Side-chain replacements in a nanobody against a Burkholderia BON domain

The target was a BON domain-containing protein from Burkholderia.

Target sequence: MAGRDATLTAKVKTALTGTAGLSSGDIHVRTRHGNVTLTGSVPDDRQRAIAIDVVKQIDGVRGVHDQLTIASQ

Starting nanobody, numbered sequentially along the chain: QVQLVESGGGLVQAGGSLRLSCAASGIIFEDYFMAWYRQDPGKQRALVARILMIDITKYDDSVKGRFTISRDNAKNTVHLQMNSLKPEDTAVYYCNARLIGTGEEYWGQGTQVTVSS

Modelled complex:
């Protein structure tokens, strides 16, 4: 993984983990050339929207590819 | 009732510093991105800096290295430390709170920053 992408992946993971109202434990992050792909699951659509919005606001993120699924708790 | 109250603006010589503060009430502070925007006459407001949490920040390129945004979740405040000020930094600065996920926004009334040559 390129150094800039590895740094960005870590930043995205930190932001998701630190976000109030988001269950991030089943979210997986991949970054390529500043494009972030989110896979795994969140409990509902509200948390999906939170995850996407948080990642979009991170400096260095060029785009977000949402591949999250909803997994009821 | 949501309120964002800015303070700390004023007149300063080029090369000087100012610290803007914004006190928020009526929101669950941690649920919001906090930001500072600026507005020039006849233009739309432009992002200066945004913060979610420590180290998760975004800056306009023109202020990187000179301005630092911070937030204190215990006091419901956000600050903008403005160093090495230039005349082109002159503008009205607005505090902004934007709900994470939905984009619902609140704005302060603005504080004038004037940087003289």
């Amino acid at each position: 993984m390129a150094g800039r992408d590895a740094t960005l992946t870590a930043k995205v993971k930190t932001a998701l983990t630190g976000t109030a109202g988001l269950s991030s434990g089943d979210i997986h992050v991949r970054t390529r050339h500043g494009n972030v792909t989110l896979t795994g699951s969140v409990p509902d659509d509200r948390q999906r929207a939170i995850a996407i919005d948080v990642v979009k606001q991170i400096d260095g993120v060029r785009g977000v590819h949402d591949q999250l699924t909803i997994a009821s708790q | 009732q949501v309120q964002l109250v800015e303070s700390g603006g004023g007149l300063v010589q080029a090369g000087g510093s100012l610290r803007l503060s914004c006190a928020a009430s009526g929101i669950i502070f941690e649920d919001y991105f906090m930001a500072w925007y600026r507005q020039d006459p006849g233009k739309q407001r432009a992002l200066v800096a945004r913060i979610l949490m420590i180290d998760i920040t975004k800056y306009d390129d023109s202020v990187k290295g000179r301005f630092t945004i911070s937030r204190d979740n215990a006091k419901n405040t956000v600050h903008l430390q403005m160093n090495s000020l230039k005349p082109e930094d002159t503008a009205v600065y607005y505090c902004n709170a934007r709900l994470i996920g939905t984009g619902e926004e609140y704005w302060g009334q603005g504080t004038q920053v004037t940087v003289s040559s």

All structures and binding effects described here were predicted from computer models of the interface, and none was measured.

The first mutant combined Thr57→Ile in the nanobody's CDR2 with Arg98→Lys in CDR3. Thr57 had only grazed target Asp59, whereas Arg98 had formed a salt bridge with Asp53 on a target helix. Predicted binding was greatly reduced, and the starting sequence remained the working design. No reliable bound arrangement emerged. Lysine keeps the charge but lacks the reach and broad hydrogen-bonding group of arginine, which may have mattered, although Ile57 could also have been responsible.

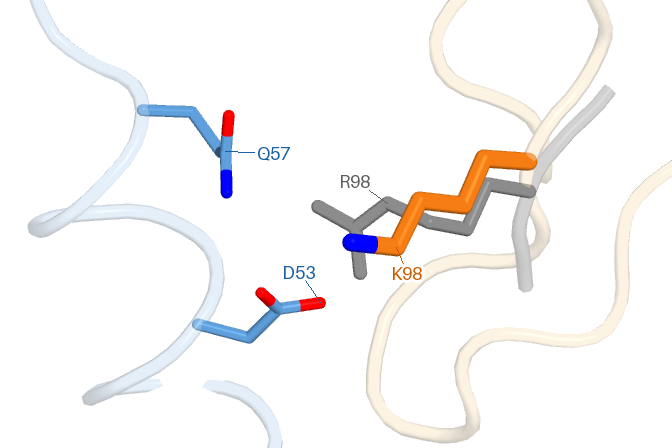
Arg98→Lys near target Asp53 and Gln57, with the old side chain in gray, the new one in orange and target residues in blue. Dashes in these pictures mark polar contacts in a single prediction; some don't hold up in repeat predictions, and the text doesn't count them.

The next mutant carried Leu52→Asn and Lys58→Asp, both in CDR2. Leu52 had packed against target Val54, and Lys58 had lightly touched target Gln57 and Asp59. The pair was predicted to be very harmful and was discarded. The model could not place the nanobody with confidence. Either replacement offered an explanation, since one put a polar amide against a hydrophobic side chain and the other brought a negative charge near an aspartate.

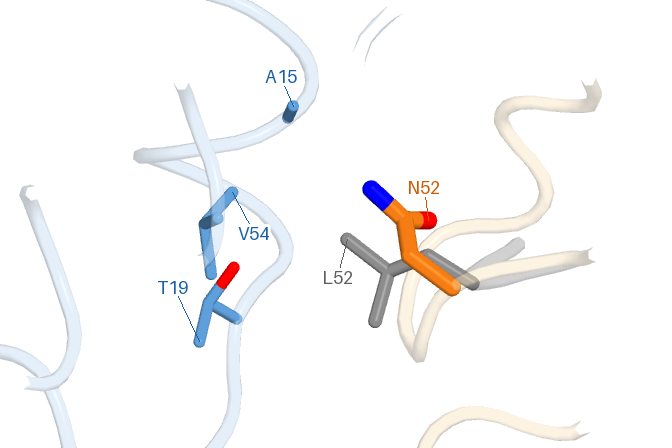
Leu52→Asn, superimposed on the earlier design's pose, with target Ala15, Thr19 and Val54.

Leu52→Tyr then changed the same neighbor of target Val54 on its own. Predicted binding was reduced, so leucine stayed. The tyrosine still lay against Val54, and nanobody Lys58 gained a hydrogen bond to the backbone of target Lys56, but nanobody Met53 lost its packing on target Ala15. The larger ring probably shifted CDR2 on the target surface.

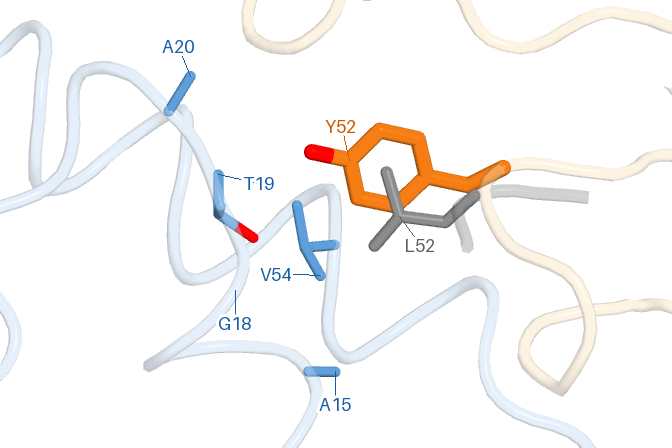
Leu52→Tyr among target Ala15, Gly18, Thr19, Ala20 and Val54.

Another mutant paired Phe33→His in CDR1 with Leu52→Phe. Phe33 had rested on target Asp53, Val54 and Gln57, sharing Val54 with Leu52. Predicted binding fell sharply, and neither replacement was kept. With no dependable model of the complex, the cause was uncertain, though a ring at position 52 may again have fitted poorly.

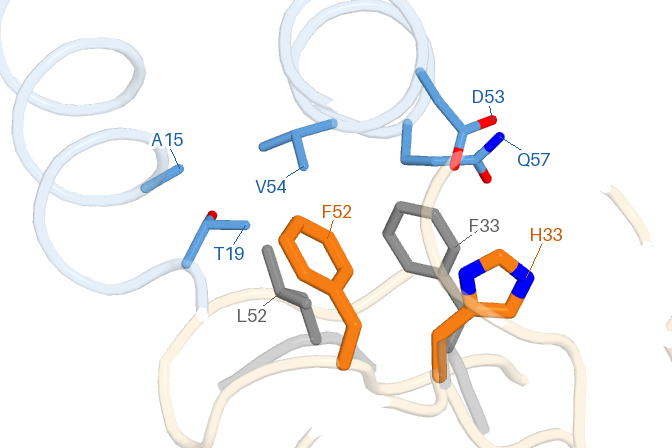
Leu52→Phe and Phe33→His with target Ala15, Thr19, Asp53, Val54 and Gln57.

Glu30→Gly and Phe33→Val were made together in CDR1. Glu30 had brushed Ala20 in a target loop, while Phe33 had covered part of the helix bearing Asp53. This combination was predicted to be very harmful, leaving the working design as it was. The binding position became uncertain. Glycine may have loosened CDR1, or valine may have been too short to reach the helix.

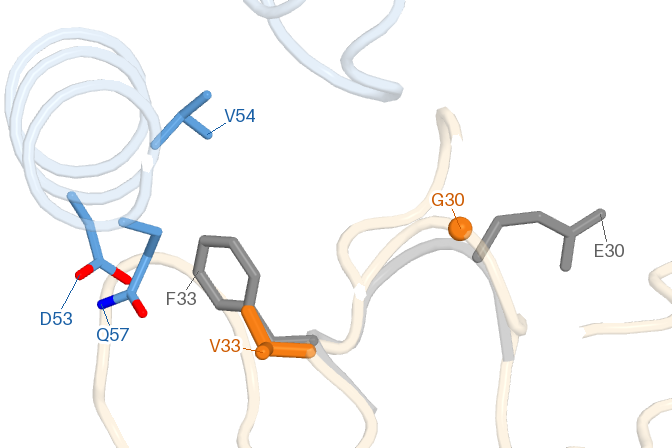
Phe33→Val and Glu30→Gly with target Asp53, Val54 and Gln57.

The following mutant contained Met53→Ile in CDR2 and Gly101→Lys in CDR3. Met53 had packed on the target's helical Ala15 and Gly18, and the backbone of Gly101 had hydrogen-bonded to target Asp53. Predicted binding was much reduced, and the mutant was set aside. It gave no convincing complex. Branched isoleucine may have sat badly on the flat patch formed by alanine and glycine, or a side chain at position 101 may have obstructed the backbone's approach.

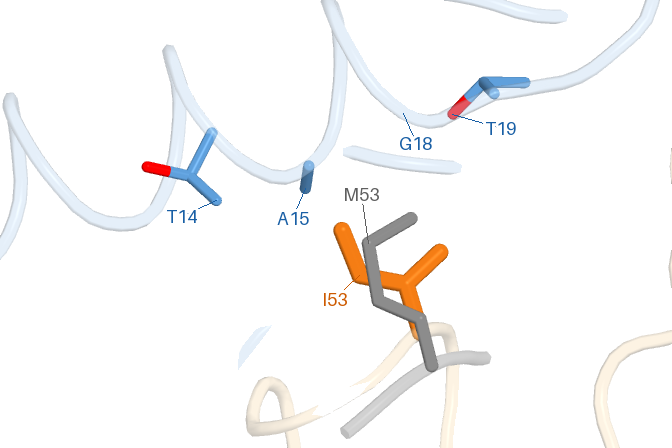
Met53→Ile beside target Thr14, Ala15, Gly18 and Thr19.

Thr57→Asn altered only the CDR2 residue that grazed target Asp59. Predicted binding was essentially unchanged, and the replacement was not adopted. Asparagine made the same marginal contact, as might be expected when one small polar residue replaces another at the edge of an interface.

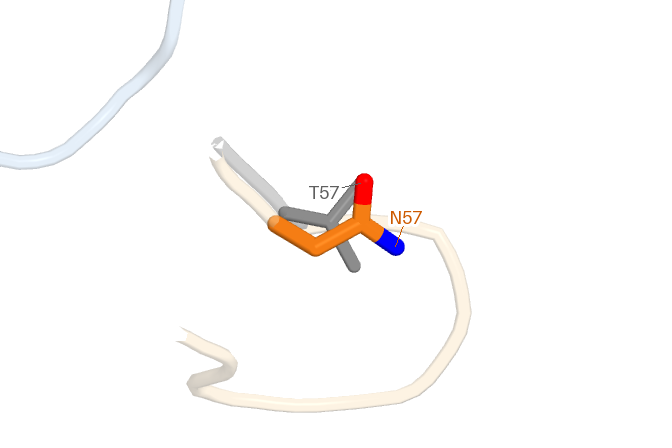
Thr57→Asn, with no target residue near enough to be drawn.

Thr57→Asn was next combined with Glu30→Arg, a charge reversal at the CDR1 position that brushed target Ala20. Predicted binding was improved, and this mutant became the working design. Both new side chains still made only faint contact with the target. Because Asn57 alone had been neutral, Arg30 was the likelier source of the gain, alone or together with it, but the contacts did not show why.

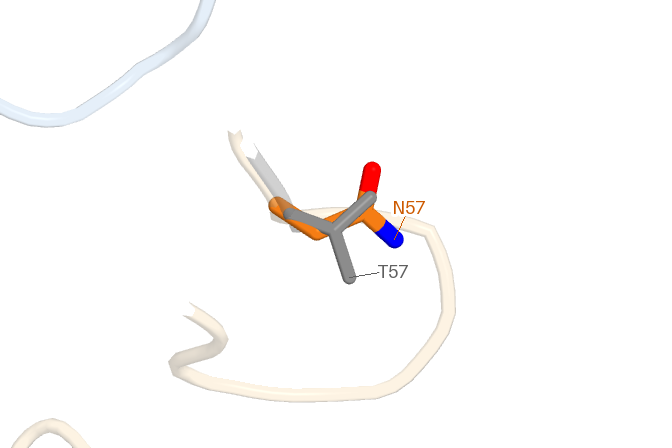
Thr57→Asn in the double mutant, with no target residue within drawing range.

Asp31→Tyr and Phe33→Asn were introduced into this background. Asp31 of CDR1 had scarcely reached target Ala20, and Phe33 had lain across target Asp53, Val54 and Gln57. The pair was predicted to be harmful and was dropped. Tyr31 packed on Ala20, and Asn33 hydrogen-bonded to Gln57. Nanobody Ile56 moved from target Lys11 toward Gln57 and Ile58, while nanobody Met53 lost target Gly18. The new contacts apparently did not make up for the lost nonpolar packing.

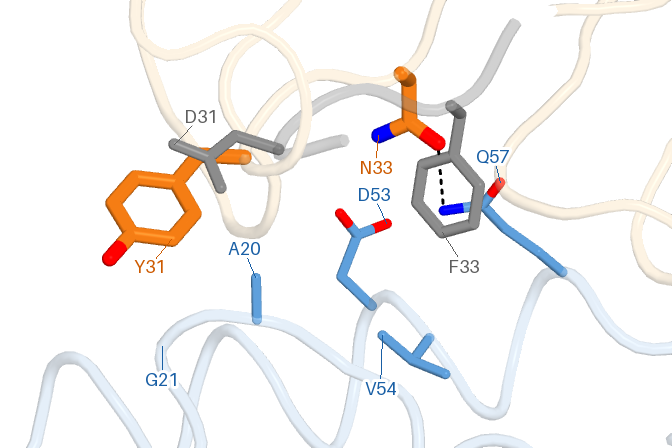
Phe33→Asn and Asp31→Tyr with target Ala20, Gly21, Asp53, Val54 and Gln57.

A further mutant joined Arg50→Ser in CDR2 to Leu99→Asp in CDR3. Arg50 had hydrogen-bonded to target Gln57, and Leu99 had just touched target Asp53. Predicted binding dropped steeply, so both original residues stayed. No trustworthy pose was found. Repulsion between the new Asp99 and target Asp53 was a plausible cause, but its effect could not be separated from that of Ser50.

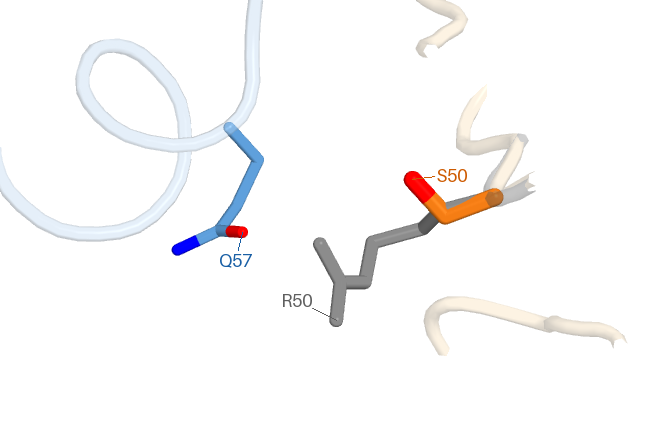
Arg50→Ser, overlaid on the earlier design's pose, beside target Gln57.

Asp31→Glu and Phe33→Tyr lengthened the acidic residue near target Ala20 and added a hydroxyl to the ring lying on the target helix. Predicted binding was reduced, and the working design was retained. Glu31 remained peripheral. Tyr33 formed hydrogen bonds to target Asp53 and to the backbone of Asp53 and Val54, but nanobody Leu52 and Ile100 lost their packing on target Val54 and Ile50, respectively. Accommodating the hydroxyl may have pushed these hydrophobic neighbors away.

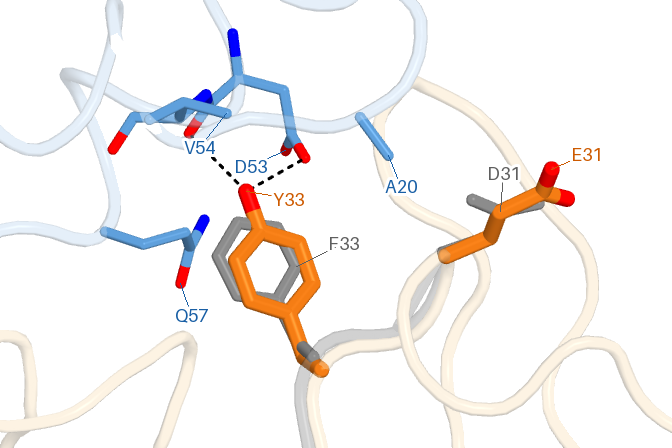
Phe33→Tyr and Asp31→Glu with target Ala20, Asp53, Val54 and Gln57.

Met53→Leu was then tested with the reversion Asn57→Thr. Met53 had packed on target Ala15 and Gly18, and Asn57 had grazed target Asp59. The mutant was predicted to be very harmful and was not carried forward. Both new residues kept the contacts of the old ones, so these did not explain the loss. The earlier neutrality of the exchange at position 57 pointed to Leu53, and perhaps the unbranched, flexible methionine fitted this shallow surface better.

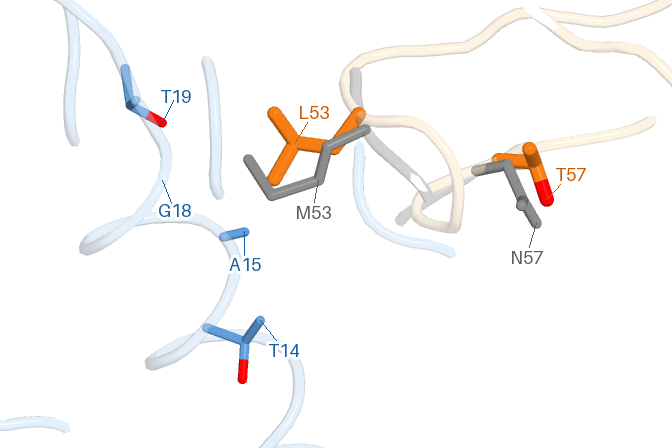
Met53→Leu and Asn57→Thr with target Thr14, Ala15, Gly18 and Thr19.

The next pair was Phe33→Leu in CDR1 and Ile56→Val in CDR2. Phe33 had covered target Asp53, Val54 and Gln57, while Ile56 had packed on target Lys11 and Ala15. Together they improved predicted binding, and both entered the working design. Leu33 kept the contact with Gln57, and Val56 now lay against target Gln57 and Ile58. Nanobody Ile100 gained packing on target Asp53, although Met53 lost target Gly18. The smaller, still hydrophobic side chains may have let the nanobody settle differently against the helix, but neither could be credited alone.

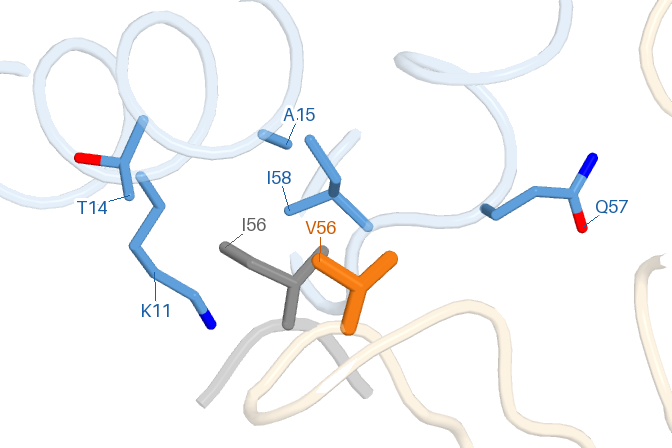
Ile56→Val with target Lys11, Thr14, Ala15, Gln57 and Ile58.

Arg50→Thr removed a long CDR2 side chain that, in the working design, hydrogen-bonded to target Gln57 and the backbone of target Lys56. The replacement was predicted to be helpful and was kept. Thr50 made no persistent contact with the target. Instead, nanobody Lys58 took over the bond to the Lys56 backbone and packed along target Gln57 and Ile58. Arginine had probably occupied space that this lysine could use to better effect. The result also cast more suspicion on Asp99 in the earlier Ser50 mutant, although the residue and background differed.

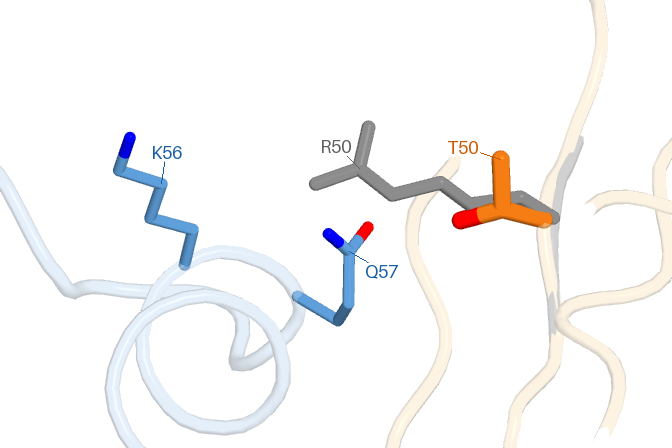
Arg50→Thr near target Lys56 and Gln57.

Leu33→Asn and Arg98→Lys then changed the residue packed on target Gln57 and the one paired with target Asp53. Predicted binding was severely reduced, and both were rejected. The complex could not be modelled reliably. Each new residue had already appeared in a mutant with weaker predicted binding, consistent with a preference for a nonpolar residue at 33 and arginine at 98, though neither had been tested alone.

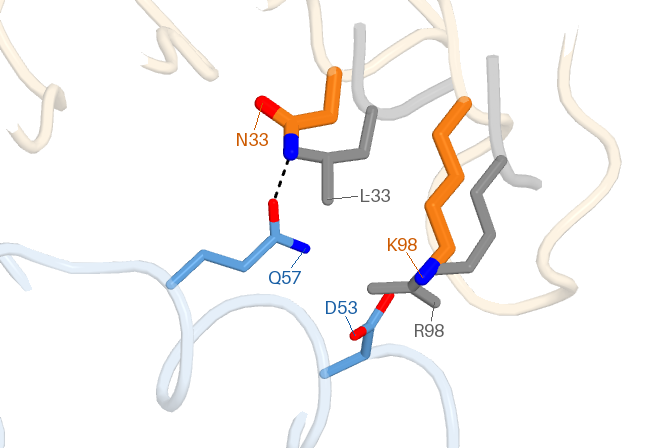
Leu33→Asn and Arg98→Lys with target Asp53 and Gln57.

Ile100→Tyr enlarged the CDR3 residue that rested on target Asp53. This replacement was predicted to be very harmful, so isoleucine remained. The ring reached target Ile50 and Val54, but nanobody Val56 and Lys58 lost their packing on target Gln57, and Lys58 also lost its hydrogen bond to the target backbone. Extra bulk in CDR3 seems to have levered CDR2 out of position.

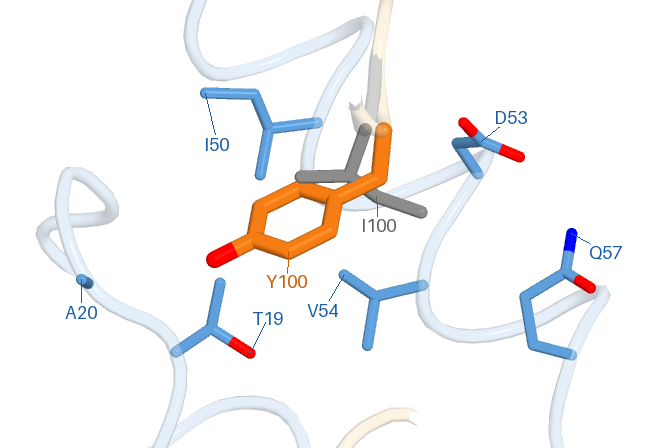
Ile100→Tyr among target Thr19, Ala20, Ile50, Asp53, Val54 and Gln57.

Lys58→Leu replaced the CDR2 side chain that bonded to the backbone of target Lys56 and ran along target Gln57, Ile58 and Asp59. Predicted binding was greatly reduced, and lysine was retained. No well-defined complex was obtained. Leucine is shorter and has no amino group, so it presumably could neither anchor to the backbone nor complement the nearby aspartate.

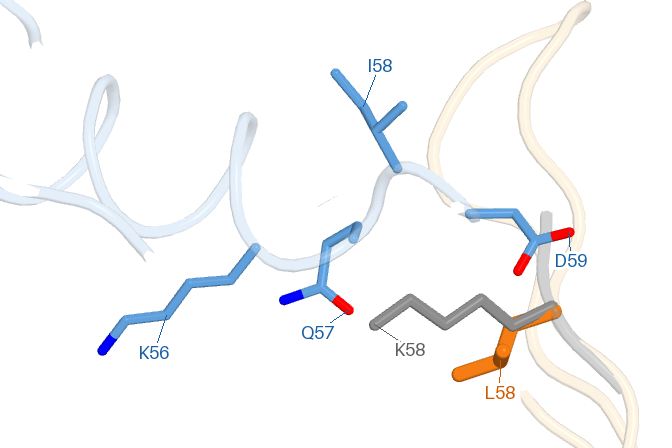
Lys58→Leu, placed on the earlier design's pose, with target Lys56, Gln57, Ile58 and Asp59.

The best design was therefore the one obtained with Arg50→Thr, which also carried Glu30→Arg, Phe33→Leu, Ile56→Val and Thr57→Asn. Its interface was modelled with confidence, and its predicted binding was greatly improved over the start.

Final sequence: QVQLVESGGGLVQAGGSLRLSCAASGIIFRDYLMAWYRQDPGKQRALVATILMIDVNKYDDSVKGRFTISRDNAKNTVHLQMNSLKPEDTAVYYCNARLIGTGEEYWGQGTQVTVSS

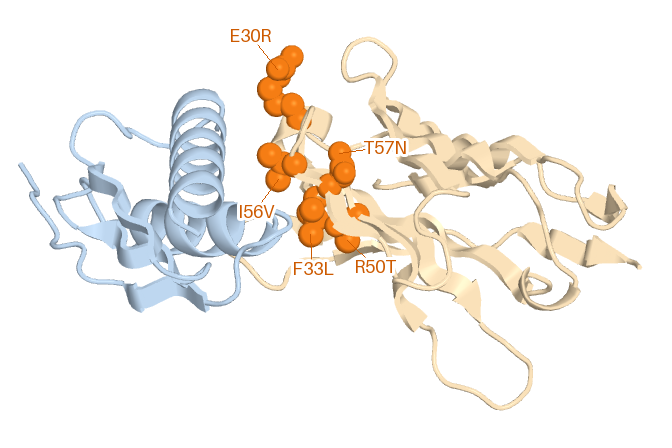
The final complex, with the target in pale blue, the nanobody in pale orange and side chains that differ from the start as orange spheres.

Overall, the predictions favored a nanobody that gripped the target from Asp53 at one side to the loop after Gln57 at the other. Target Asp53 was best served by the salt bridge from Arg98, the backbone hydrogen bond from Gly101 and packing from Ile100. The stretch from target Lys56 to Asp59 called for a long, positively charged hydrogen-bond donor at nanobody position 58, apparently given room by a small residue at 50. Between and around these anchors, the models preferred aliphatic side chains: Leu33 and Val56 on target Gln57, Leu52 on target Val54, and flexible Met53 on target Ala15. Arginine at 30, which finally packed on target Ala20, was favored for unclear reasons.

The predictions argued most directly against tyrosine at nanobody positions 52 and 100 and against leucine at 58. Evidence from paired replacements also discouraged polar residues at 33 and 52, branched ones at 53, lysine at 98 or 101, and negative charges at 58 or 99, near the target's aspartates. A new contact or hydrogen bond was generally not favored when it came at the cost of packing elsewhere.